Researcher: The target is a pyridoxamine 5'-phosphate oxidase N-terminal domain-containing protein from Microbacteriaceae, possibly just one domain of it. The binder is a 63-residue minibinder.

Target sequence: MLPALSDIAEREYVLLTTFRRTGVPVATPVWIVRDGEHLLITTGADSGKVKRLRHTARITLAPCDARGRVTEDIEPVAAIAIVDASGPTMERVDRALAGKYGLKHKMIRASQRLKRTTSGSVALVVT

Starting binder: QSLSTQEAVDFYFFRLRELVDDGASEESIEALLSVIRDFFKDDPASFRRVVRLFEEMLRERRQ

Predicted structure:
């Protein structure tokens, strides 16, 4: 794993930029975890992030605060994100999120179980 | 072990934004707001802070 991606893996919030087919950037703050030589992000299966990644796997990552503000003078890290909905990957990302984010992860899971309609989740595998 | 007030405000705002970014229904967003209001029922100022941040985010997206 590149040193810049390894640094990103340790950040609480990361600004993920995906791109429309036209090249227009769309930035969203996400949680991120390390999985060996890759990073993992979880997102909704029907999210704009997933739709955009079908056109291009190119992304950038930058550390941010919970509000999505980039306050550090760090060049965004270029990477590739592949959508993976497989059971083993989803189990690994859920376990890693629980380890890194603890109570906040439990709070998210509790609220998701209370929803009348549950959106499926997928992993983004980042290299 | 437990979240500070500021951490909880930031976390719940992040969660609301994530739902909007993922295209969640109004019902899902209202359900999360209800959870947040209950969490802050003894600290209504913090709940209002989360709501202000969320409303500002929505206005920015519409402009």
């Amino acid at each position: 794993m590149l040193p810049a991606l390894s640094d990103i893996a340790e950040r609480e919030y990361v600004l993920l930029t995906t791109f429309r087919r036209t090249g227009v950037p769309v930035a969203t703050p996400v949680w991120i975890v390390r999985d060996g030589e890759h990073l993992l992000i979880t997102t909704g299966a029907d999210s704009g992030k997933v739709k955009r990644l079908r056109h291009t796997a190119r992304i950038t990552l930058a550390p941010c605060d919970a509000r999505g503000r980039v306050t550090e003078d760090i060049e965004p890290v270029a990477a590739i994100a592949i959508v993976d909905a497989s059971g083993p990957t989803m189990e690994r990302v859920d376990r890693a999120l629980a380890g890194k984010y603890g109570l906040k992860h439990k709070m998210i899971r509790a609220s998701q179980r209370l929803k009348r309609t549950t959106s499926g989740s997928v992993a983004l595998v980042v290299t | 072990q437990s979240l500070s007030t500021q951490e909880a405000v930031d976390f719940y705002f992040f969660r609301l934004r994530e739902l909007v970014d993922d295209g969640a229904s109004e019902e899902s967003i209202e359900a999360l707001l209800s959870v947040i209001r209950d969490f802050f029922k003894d600290d209504p100022a913090s709940f209002r802070r989360v709501v202000r941040l969320f409303e500002e985010m929505l206005r920015e997206r519409r402009q």

What is the site like?

Modeller: It combines a target helix carrying K104, M107 and I108, a strand and loop running through P29, V30 and W31, and polar patches around T43, K49 and R67. The binder meets it mainly with its first helix. All structures and binding changes here are computed, not measured in a lab.

Researcher: In the first round, should the binder mutation L to M at position 32 be avoided?

Modeller: Not necessarily; it's predicted to be neutral. L32, in the second helix, has no stable target contact, and methionine only grazes the target's S111. The binder's R49 also comes near the like-charged target R67. The starting design remains the running best.

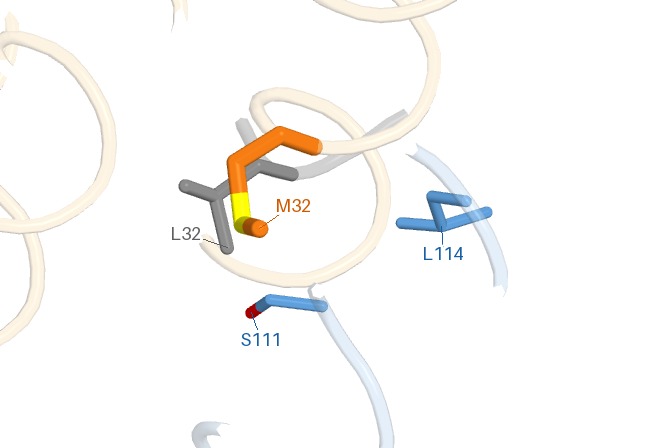
L to M at position 32 beside target S111 and L114, with the old side chain gray, the new one orange and target residues blue. Only one of the repeated predictions is pictured each time, with dashes for its possible hydrogen bonds; the description keeps to bonds found in a majority of the models.

Researcher: Does L to D at position 3 weaken or strengthen the association?

Modeller: The prediction is that it weakens it, so leucine stays. L3, in the opening loop, rests against the target's K104 and M107. With aspartate, the binder has no reliable placement. A short, charged side chain probably cannot replace that nonpolar contact, even near a lysine.

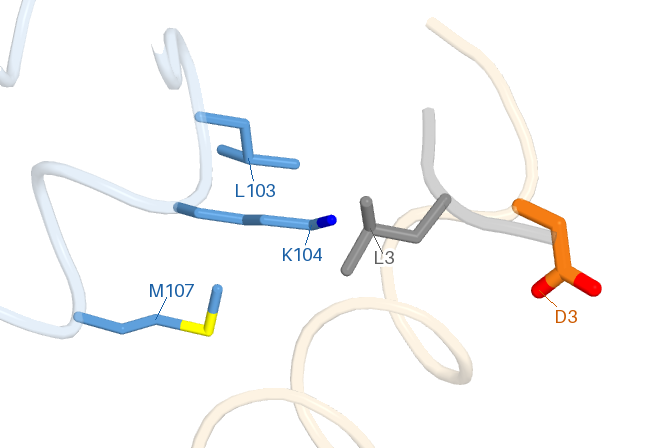
L to D at position 3, with target L103, K104 and M107.

Researcher: Tell me whether F to Y at position 39 gains or loses affinity.

Modeller: It gains predicted affinity and becomes the running best. Both rings pack from the second helix against the target's M107, and the added hydroxyl shows no hydrogen bond to the target. The binder's R15 moves away from the target's K115, which may ease repulsion, but the contacts offer no firm explanation.

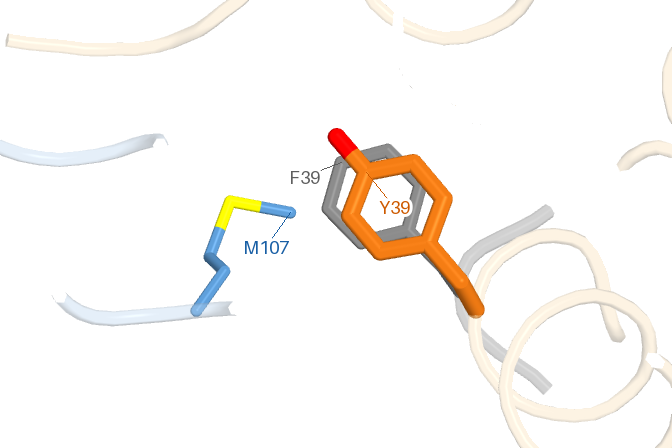
F to Y at position 39, with target M107.

Researcher: Is the binder improved by F to L at position 11?

Modeller: It appears so in the model, and L11 is carried forward. Leucine, in the first helix, touches the same target residues as phenylalanine: W31, K104, M107 and I108. The binder's R15 also gains packing against target Q112. A smaller hydrophobic side chain may let the helix settle more comfortably.

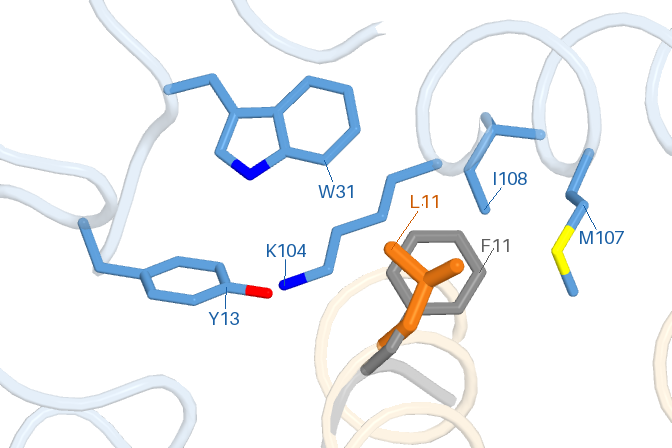
F to L at position 11, with target Y13, W31, K104, M107 and I108.

Researcher: Where does E to D at position 7, with L to W at position 11, land relative to the running best?

Modeller: Far below it in predicted binding, so both are dropped. E7 only brushes the target's K104, whereas L11 sits amid the hydrophobic patch. The variant has no dependable binding position. Crowding by the bulky tryptophan is plausible, though the two effects cannot be separated.

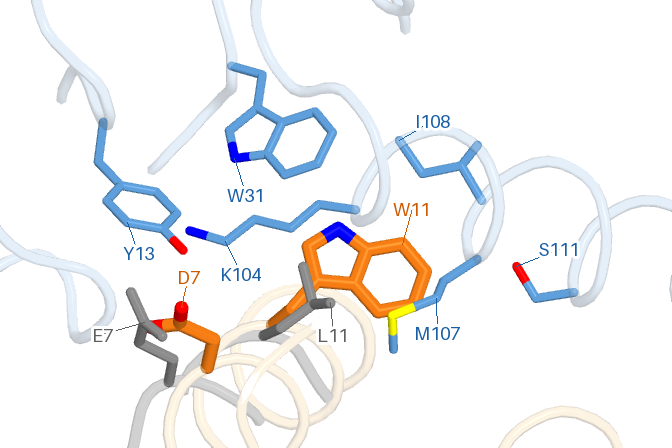
E to D at position 7 and L to W at position 11, with target residues including W31, K104, M107 and I108.

Researcher: Should S to D at position 34 be avoided?

Modeller: Not necessarily; predicted binding holds level. Neither residue at this second-helix position keeps a contact with the target, so the new charge has no evident partner. Serine stays.

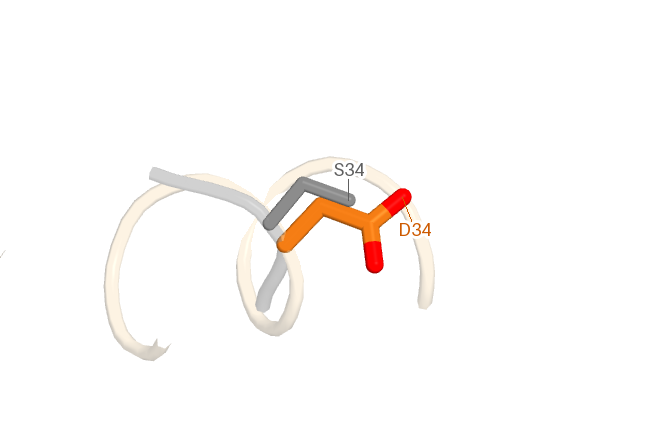
S to D at position 34, with no target residue close enough to draw.

Researcher: Does R to L at position 15, with R to E at position 17, weaken or strengthen the association?

Modeller: It weakens it greatly in the prediction, and both arginines stay. L15 keeps contact with the target's I108 but loses Q112. E17 still lies against target P29, but loses arginine's hydrogen bond to the R67 backbone, which a carboxylate cannot donate. Further along the first helix, D21 and D22 lose contacts with target T28, T43 and S47. New contacts, including a backbone hydrogen bond from D21 to target G48, apparently don't compensate. Either mutation could be responsible.

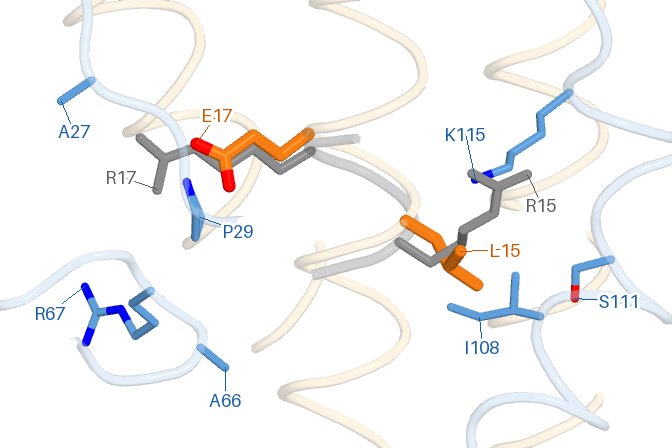
R to L at position 15 and R to E at position 17, with target residues including P29, R67, I108 and K115.

Researcher: Tell me whether L to M at position 32, with R to E at position 49, gains or loses affinity.

Modeller: It gains affinity in the model, and the pair enters the running best. Where L32 now skims the target's S111, flexible M32 packs against I108, and the binder's R15 gains a hydrogen bond to the I108 backbone. Position 49, in the third helix, has no steady contact either way, though glutamate might suit the target's positive R67 better. M32 alone is neutral in the starting design, but the background differs here, so neither mutation gets sole credit.

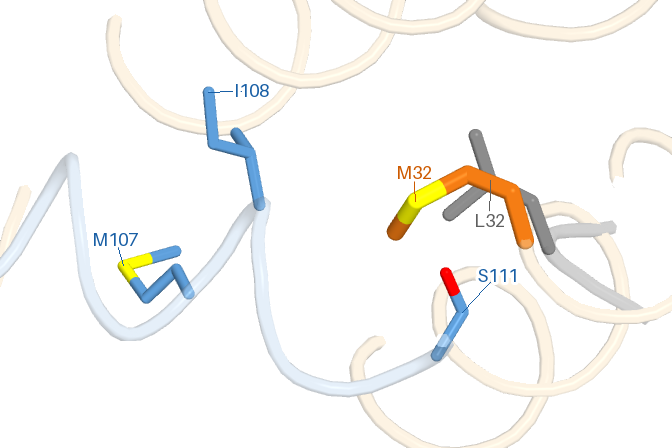
L to M at position 32, with target M107, I108 and S111.

Researcher: Is the binder improved by E to H at position 18, with D to Y at position 22?

Modeller: It appears not; predicted binding worsens, and neither is kept. Position 18 barely reaches the target with either residue. D22, however, hydrogen-bonds to target T43 and the G44 backbone, touches S47 and forms a salt bridge with K49. Tyrosine gives these up, although it still packs against T43 and G44 and hydrogen-bonds to T42. The binder's D21 takes over K49 but leaves T28. Losing the aspartate's network is the likelier cause, though it isn't isolated.

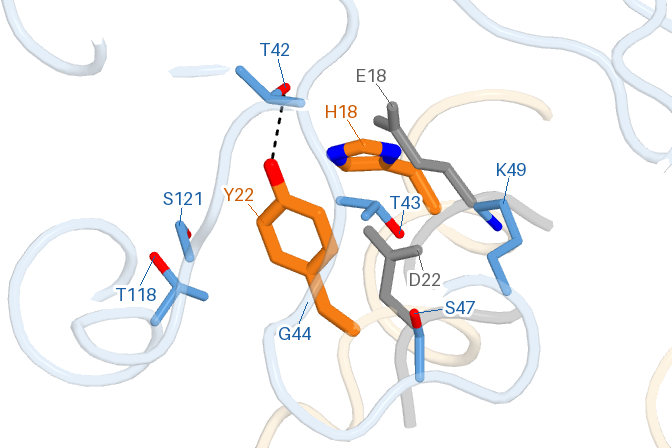
E to H at position 18 and D to Y at position 22, with target residues including T42, T43, G44, S47 and K49.

Researcher: Where does E to K at position 18 land relative to the running best?

Modeller: On par in the prediction, so glutamate stays. E18 grazes the target's T42 and I108, while lysine donates a hydrogen bond to the T42 backbone. Meanwhile the binder's R15 loses its bond to I108, and V35 its packing on target S111, so the changes may cancel.

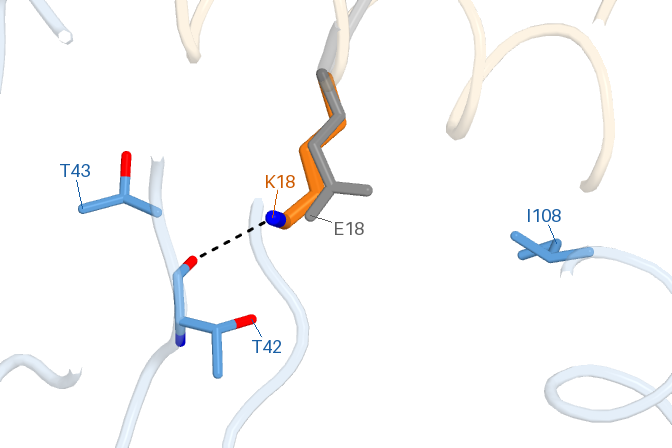
E to K at position 18, with target T42, T43 and I108.

Researcher: Should F to M at position 14 be avoided?

Modeller: Yes, predicted binding drops sharply, and F14 stays. Its ring extends from the first helix over the target's Y13, P29, V30 and W31. Methionine reaches only Y13 and W31. The binder's R15 also loses its bond to I108, and D22 its packing on T43, despite a new salt bridge between binder E56 and target R67. This surface seems to need a broad, flat ring.

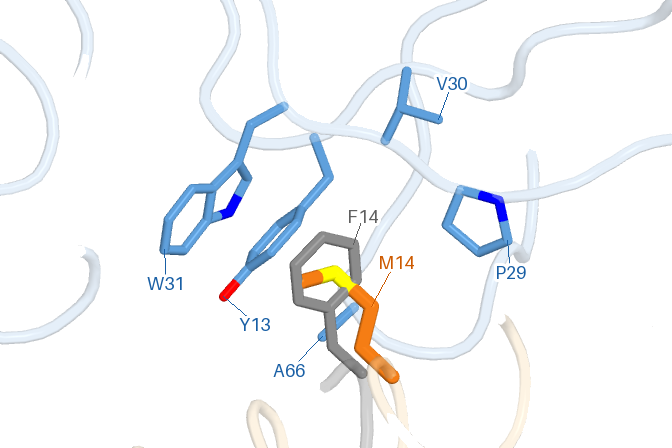
F to M at position 14, with target Y13, P29, V30, W31 and A66.

Researcher: Does L back to F at position 11 weaken or strengthen the association?

Modeller: It is predicted to weaken it greatly, so leucine stays. Both residues touch the target's W31, K104, M107 and I108, but with phenylalanine, R15 loses its bond to I108 and D22 its packing on T43. The larger ring may nudge the helix out of place, consistent with the other rounds at this position.

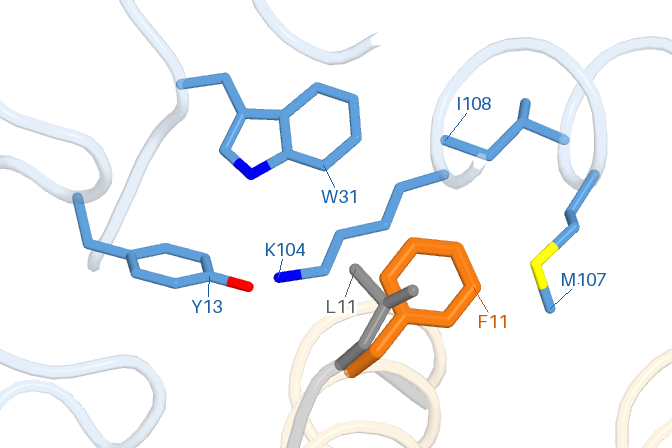
L to F at position 11, with target Y13, W31, K104, M107 and I108.

Researcher: Tell me whether E to P at position 26 gains or loses affinity.

Modeller: Neither; expected affinity is about unchanged, and glutamate stays. Neither residue holds a target contact. Proline often disrupts helices, but is probably tolerated this near the start of the second one.

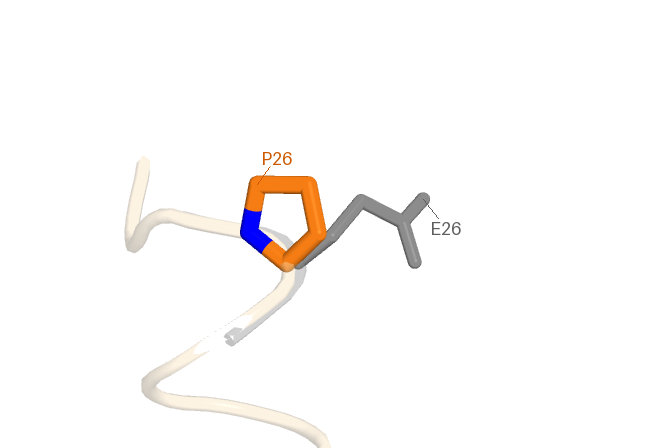
E to P at position 26, with no target residue near enough to show.

Researcher: Is the binder improved by I to V at position 36?

Modeller: It appears not; the prediction hardly changes, and isoleucine stays. Valine is one carbon smaller, and neither side chain engages the target from this spot in the second helix.

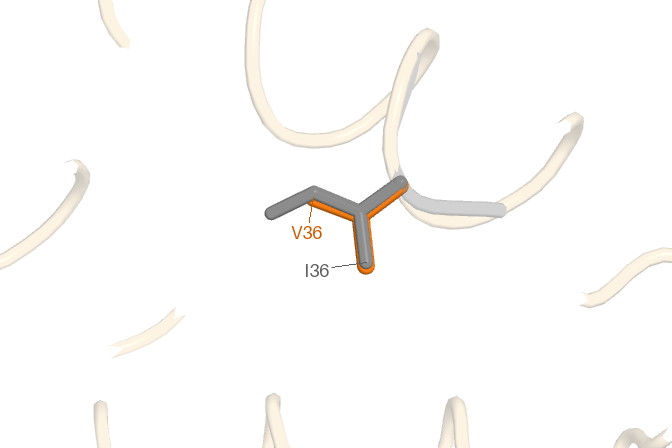
I to V at position 36, with no target residue within drawing range.

Researcher: Where does E to M at position 18 land relative to the running best?

Modeller: Level with it in computed binding, so it isn't adopted. Glutamate's faint contacts with target T42 and I108 disappear, and methionine makes no steady ones. With lysine also neutral, this position seems fairly indifferent to charge.

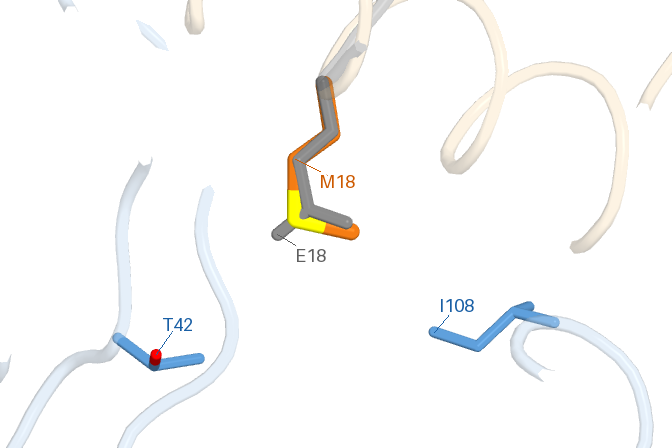
E to M at position 18, with target T42 and I108.

Researcher: Should D to K at position 21, with D to Y at position 22, be avoided?

Modeller: Yes, modelled binding falls steeply, and both aspartates stay. K21 abandons the target's T28 and only brushes S47 and G48. Y22 packs against target T43 and G44 without aspartate's hydrogen bonds or salt bridge. Neither position now offers a negative charge to the target's K49, which may explain why this pair fares worse than the earlier one containing Y22.

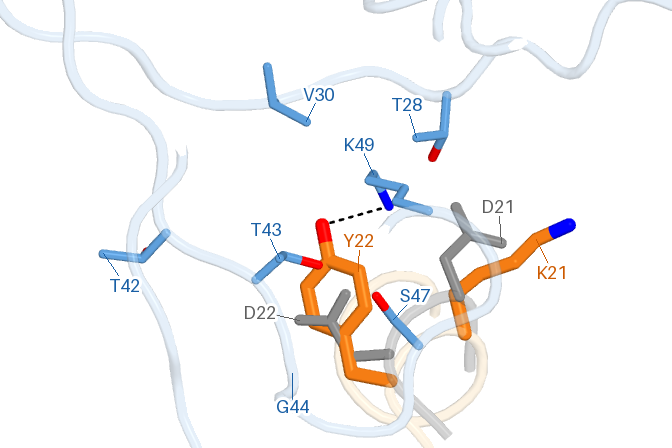
D to K at position 21 and D to Y at position 22, with target residues including T28, T43, G44, S47 and K49.

Researcher: Which design is best overall?

Modeller: The one with F to L at position 11, L to M at position 32, F to Y at position 39 and R to E at position 49. It is predicted to bind far better than the start, with a confidently modelled interface.

Final binder: QSLSTQEAVDLYFFRLRELVDDGASEESIEAMLSVIRDYFKDDPASFREVVRLFEEMLRERRQ

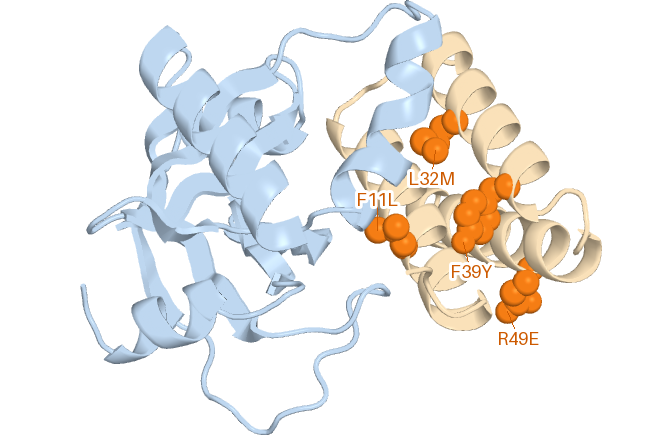
The whole final complex, with the target pale blue, the binder pale orange and side chains that differ from the start as orange spheres.

Researcher: What does this target want from a binder?

Modeller: The predictions favor hydrophobic cover for the target's K104, M107 and I108: leucine at binder positions 3 and 11, tyrosine at 39, and methionine at 32, accompanied by glutamate at 49. They favor phenylalanine at 14, spanning target Y13 and P29 through W31. On the evidence of paired mutations, they also favor arginines at 15 and 17 for hydrogen bonds to the target backbone, and aspartates at 21 and 22 beside target T28, T43 and K49.

Positions 18, 26, 34 and 36 tolerate the single mutations tried. The predictions argue against aspartate at 3, aromatic bulk at 11, losing the ring at 14, and replacing either the arginine pair or the aspartate pair.